A binding site that mixes greasy and charged side chains poses a double problem: a partner must cover the nonpolar surface without stranding the charges beside it. On L-dopachrome isomerase from Polyporales, the site in question was a largely helical patch where valines lay among arginines, a lysine and acidic residues. The binder was a 70-residue minibinder that met it with two helices.

Target sequence: MPILELKTNVPLADPKPFLLEFSKVSRTVRSLAASQELKIEQFAAATLGKPELYISVSYHYNENLTFNGSLEPAFLMTVTSVDNLTPVRNRVYSKAFFDYFESKLGIANDRGYITFFDPGKANLGHKATTPGIISIR

Starting binder: SKEKERMQKELERIADNLMAAFDALKAAKKKAEKSGGGGKDLKKEVKALQKQVAKLFVLIVKLEADVADQ

The predicted pose of the binder on its target:
């Protein structure tokens, strides 16, 4: 059920898949782009200890995102999850996400913030009800 | 209480071990990429580290439940 909202000034989309479409079969290029989005979901599922089917990820490119007065690579992320966020676990999640963004996006470990937010079961709606009535894993 | 404090210190120790396992997993995956997918030994190392990460995470969850049951 975790919800990841990533804002960054680093583009995820690679113009190479679009250029390959001009010279190759577009079906193949679209499959590769979809695979990149699934890689983010797979990483988040593994890191948060949750099934991939219960992860929602949104990516928001903002070329004007500043961090400490600079436009160098940076990110701001919110992780919303019920009954999965503790001080000890958040420390582990933070390391995993920062290392991932450094490796994949070239963002230094001191140029981002992650907000961990547990809204509580009563304050999250899903399937026209709240999770206290339905099982969320 | 002293028991809660002891359990909390153990939680931090397990978290440190889990973060070290993440570092080891990152290094093993990097070696595999440079070796063109690595051999059987590198693939076995990556899978073993993935299992260790999962095990340490489960231990954190279980110990946190024990602390809450104090």

All structures and outcomes here came from computation, not from experiment.

In the starting model, the binder's first helix set Leu11 against target Val88, and Leu18, Met19 and Phe22 against Val92. Its Glu12 and Asp16 formed salt bridges with target Arg91, and its Asp23 with Lys95. From the second helix, Phe57, Val61 and Glu64 gathered around target Arg89, while Ile60 rested on Val88. Each round tested one binder substitution against the reference, the best design up to that point.

In the first round, F22Q seemed to enhance predicted affinity. The binder's Phe22 had lain against target Val92 and Ala96, whereas glutamine only grazed those residues and Lys95. Elsewhere, binder Lys26 gained a salt bridge to target Glu102, although Leu11 eased away from Val88 and Phe57 from Gly49. A polar side chain may suit this charged end of the site better than a ring. F22Q became the reference.

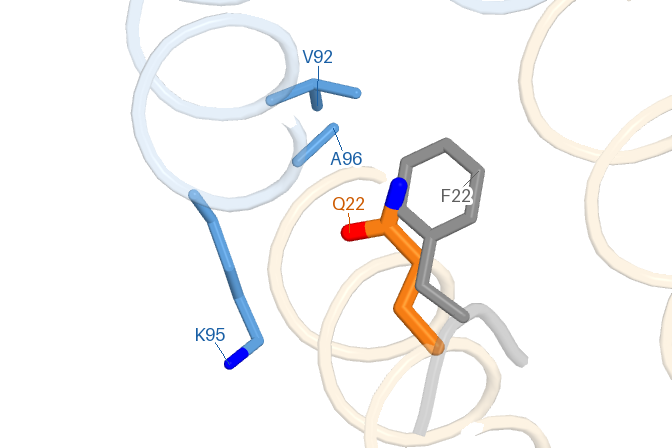
F22Q near target Val92, Lys95 and Ala96, with the old side chain in gray, the new one in orange and the target's residues in blue. Dashes in these pictures mark polar contacts in a single prediction; the text counts only contacts that most of the models share.

As a variant of the reference, K34A was predicted to be about equally effective. Neither lysine nor alanine at this position, far along the first helix, kept steady contact with the target, which probably explains the indifference. Lys26 lost its bridge to Glu102 while nonpolar contacts with the target's valines returned. The reference stood.

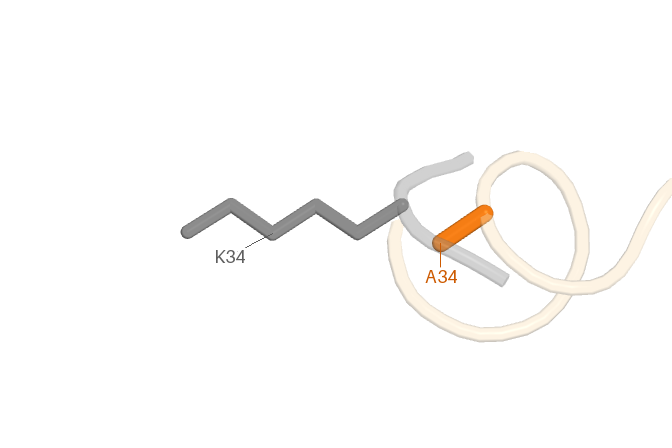
K34A, with no target residue close enough to be drawn.

L11W was evaluated next and was predicted to bind far more weakly than the reference. The binder's Leu11 had only brushed target Val88, and with tryptophan the complex could not be modelled reliably. The indole may have been too bulky, a reminder that a light contact does not guarantee spare room.

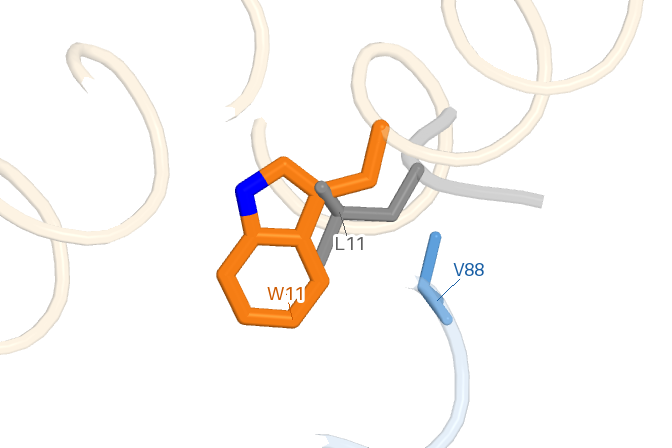
L11W beside target Val88.

Computed binding after L11F was far worse than that of the reference. Phenylalanine is smaller than tryptophan, but it too left the binder without a dependable placement. Broad, rigid rings seemed to suit the position near Val88 less well than leucine, which was retained.

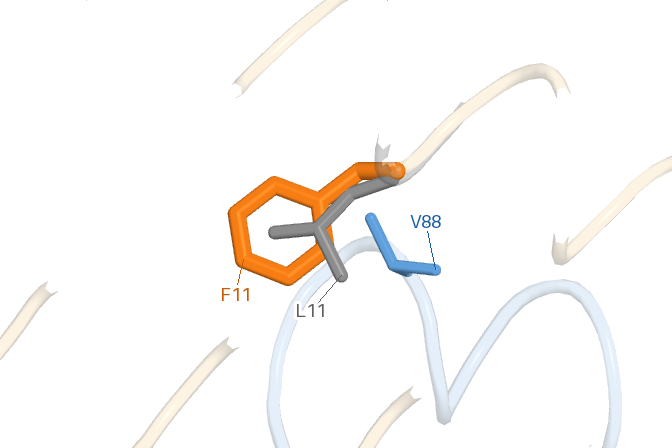
L11F beside target Val88.

With E12L on the binder, predicted affinity decreased. Glu12 had formed a salt bridge with target Arg91, while leucine made only glancing contact with Arg91 and Val88. Met19 also left Arg91, and Lys26 lost its bridges to target Asp99 and Glu102. Improved nonpolar contact from Leu11 and Met19 to the valines apparently could not repay the lost charge pairs, and the substitution was dropped.

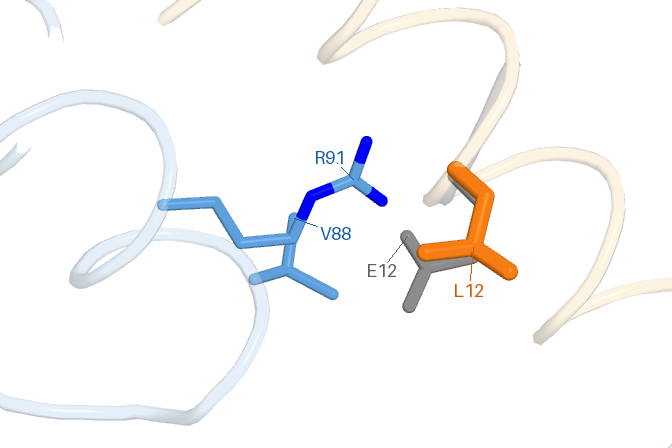
E12L near target Val88 and Arg91.

The I60D variant was compared with the reference, and its predicted binding was judged far worse. The binder's Ile60 had nestled against target Val88, and aspartate gave no trustworthy model of the complex. A carboxylate next to a valine would have to give up water for little return, which plausibly added to the cost of losing isoleucine's fit.

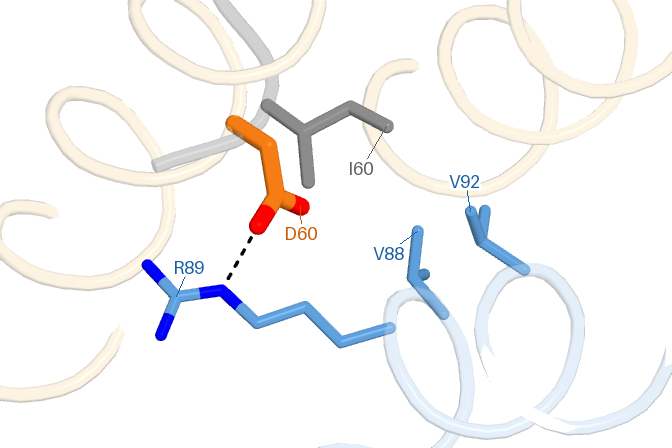
I60D among target Val88, Arg89 and Val92.

E64Y seemed to diminish predicted affinity sharply. The binder's Glu64 had lain against target Thr86 and Arg89, hydrogen bonding to the first and forming a salt bridge with the second. With tyrosine, the binding arrangement became uncertain. A bulky, neutral phenol presumably could not reproduce the glutamate's combination of charge and reach.

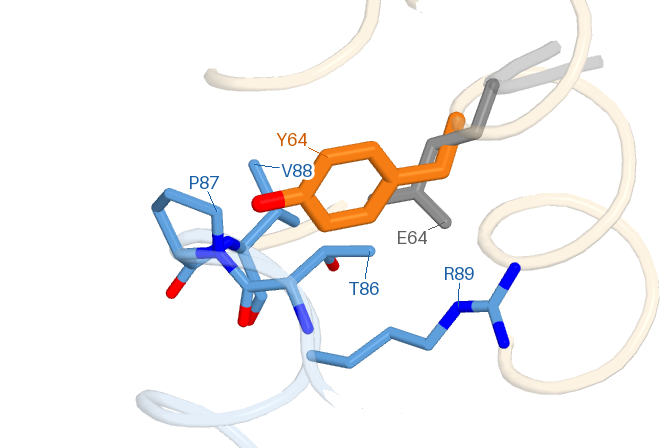
E64Y laid onto the earlier design's pose, near target Thr86, Pro87, Val88 and Arg89.

E64D made a weaker binder than the reference in the prediction. Aspartate kept the same kinds of contact with Thr86 and Arg89, and Leu11 settled onto Val88. However, binder Glu12 lost its bridge to target Arg91, and Phe57 came away from Arg89. Keeping its partners with a side chain one methylene shorter may have shifted the binder at the expense of other contacts. Glutamate stayed.

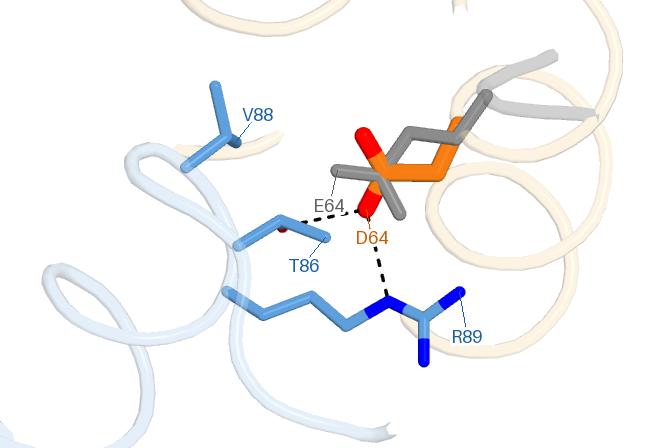
E64D near target Thr86, Val88 and Arg89.

I60F, when evaluated, was expected to bind much more weakly than the reference. The contact between Ile60 and target Val88 gave way to a complex too uncertain to interpret. Because phenylalanine is also nonpolar, the result suggested that shape mattered here as well as greasiness.

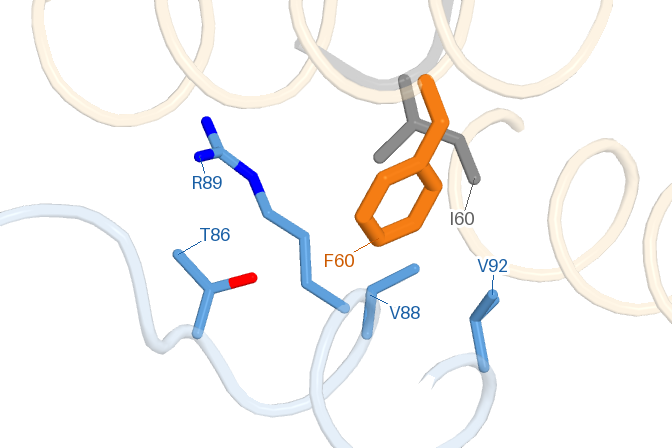
I60F laid onto the earlier design's pose, near target Thr86, Val88, Arg89 and Val92.

Modelled binding after M19E was on par with that of the reference. The binder's Met19 had lain along target Arg91 and Lys95. Glutamate kept the contact with Lys95 and formed a salt bridge to Arg91, while Leu11 drew closer to Val88 and Gln22 to Lys95. The new charge pair may only have offset the cost of taking a carboxylate out of water. Methionine remained.

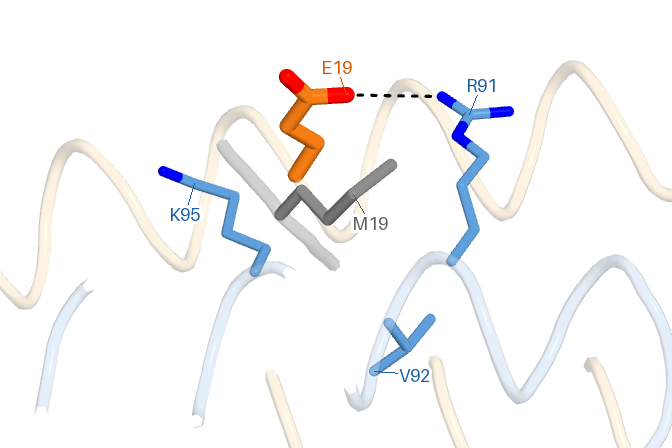
M19E near target Arg91, Val92 and Lys95.

With I60A, predicted affinity fell far below that of the reference. Alanine offers just a methyl group where isoleucine had reached target Val88, and no reliable complex emerged. With charged, larger and smaller replacements all faring badly, position 60 appeared to need a closely fitting aliphatic side chain.

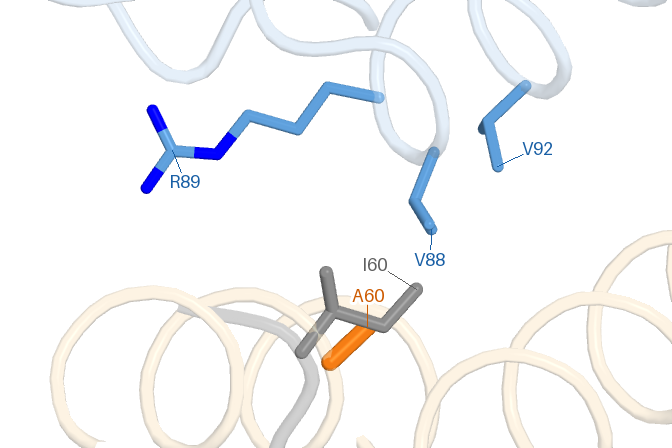
I60A among target Val88, Arg89 and Val92.

The Q22E variant's computed binding was judged about equivalent to that of the reference. Gln22 had skimmed target Val92, Lys95 and Ala96, while glutamate skimmed only Val92 and formed no bridge to Lys95. Lys26 lost its pairing with Glu102, but Leu11 and Met19 closed on the valines and Glu12 gained a backbone hydrogen bond with Arg91. These changes may have balanced out, and glutamine was kept.

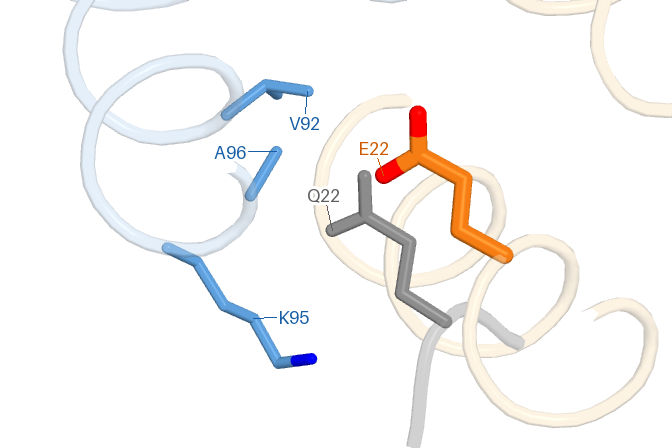
Q22E near target Val92, Lys95 and Ala96.

L18N seemed to strengthen the predicted binding. Asparagine touched target Val92 just as leucine had, so its own contacts did not explain the result. The difference appeared one helical turn away, where binder Gln22 now hydrogen bonded to the backbone of target Val92 and Ala96 and leaned against Lys95, although Lys26 lost its bridge to Glu102. The smaller residue may have let Gln22 settle in. L18N joined F22Q in the reference.

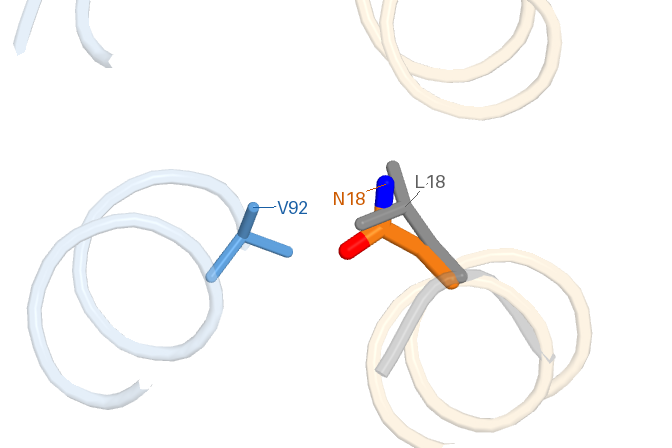
L18N beside target Val92.

As a variant of this new reference, L11F was predicted to be a weaker binder. Leu11 now sat firmly against target Val88, and phenylalanine did the same, so the contacts gave no clear reason for the decline. The penalty was milder than before, but leucine was preferred in both backgrounds and was kept.

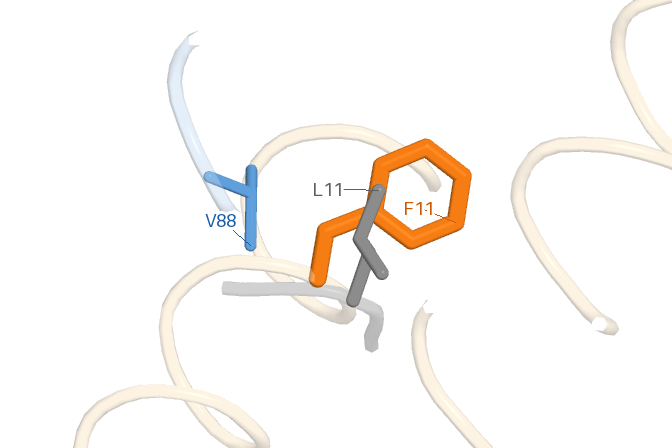
L11F in the L18N background, beside target Val88.

V61R was evaluated and was predicted to bind far more weakly than the reference. Like the binder's Val61, the arginine lay against target Arg89, but it brought a positive charge to a residue that already carried one. Phe57 moved from Arg89 to Val92, and Lys26 regained Glu102. Repulsion and crowding were plausible causes of the loss, and valine stayed.

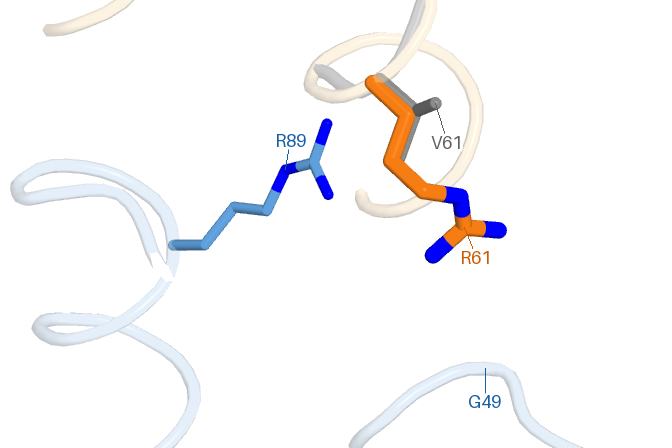
V61R near target Gly49 and Arg89.

Predicted binding after D23S was better than that of the reference. The binder's Asp23 had formed a salt bridge with target Lys95, but it also sat near the like charge of target Asp99. Serine held Lys95 through a hydrogen bond without that repulsion. Binder Lys26 also regained its bridge to Glu102 and no longer sat close to the positive Lys95. Relieving like-charge encounters was apparently worth more than the original salt bridge, and D23S was carried forward.

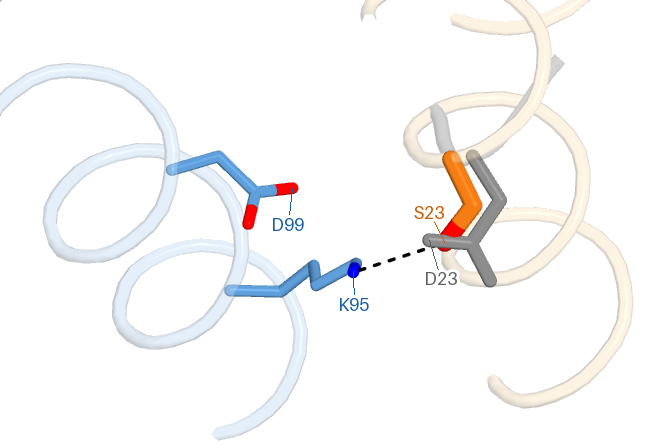
D23S near target Lys95 and Asp99.

With A15M on the binder, computed affinity decreased relative to the reference. Ala15 had made only faint contact with target Val88, Arg91 and Val92. Methionine pressed against Val88 and Arg91, but the neighboring binder Asp16 lost its salt bridge to Arg91. The added bulk may have disturbed that pairing, and alanine was retained.

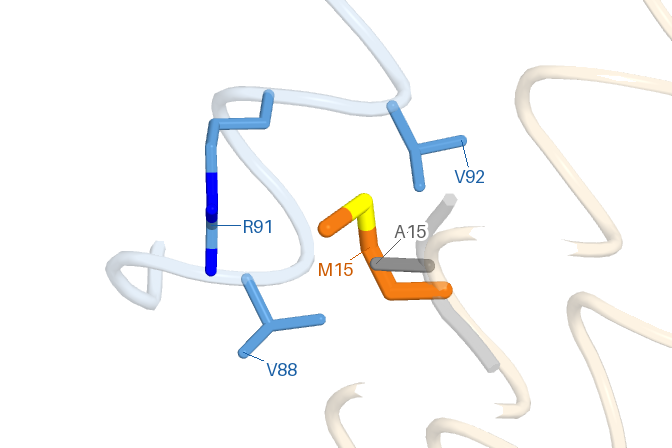
A15M among target Val88, Arg91 and Val92.

The best design overall carried L18N, F22Q and D23S. It was predicted to bind far better than the starting design, with a confidently modelled interface.

Final binder: SKEKERMQKELERIADNNMAAQSALKAAKKKAEKSGGGGKDLKKEVKALQKQVAKLFVLIVKLEADVADQ

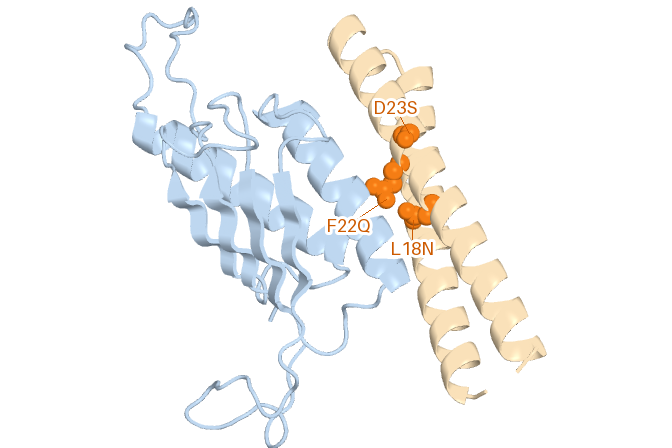
The whole final complex, with the target in pale blue, the binder in pale orange and the side chains that differ from the start as orange spheres.

For this target, the predictions favored a closely fitted nonpolar patch flanked by well-placed polar groups. Target Val88 was best met by aliphatic side chains, isoleucine at binder position 60 and leucine at 11. Target Arg89 favored a full-length glutamate at 64, which also reached Thr86, and a small, neutral valine at 61. Phe57, never varied, lay against Arg89 and Tyr93. Target Arg91 paired with the binder's acids at 12 and 16, with a small alanine preferred at 15 and either methionine or glutamate tolerated at 19.

From target Val92 to Glu102, the predictions favored modest polar residues on the binder: asparagine at 18, glutamine at 22 to reach the target backbone, and serine at 23 to meet Lys95. These were accompanied by Lys26, which paired with Asp99 and Glu102. The predictions disfavored aromatic rings at 11, 22, 60 and 64, a shortened side chain at 60 or 64, and added bulk or grease that cost a salt bridge to Arg91. They also argued against like charges, whether arginine facing Arg89 or aspartate beside Asp99.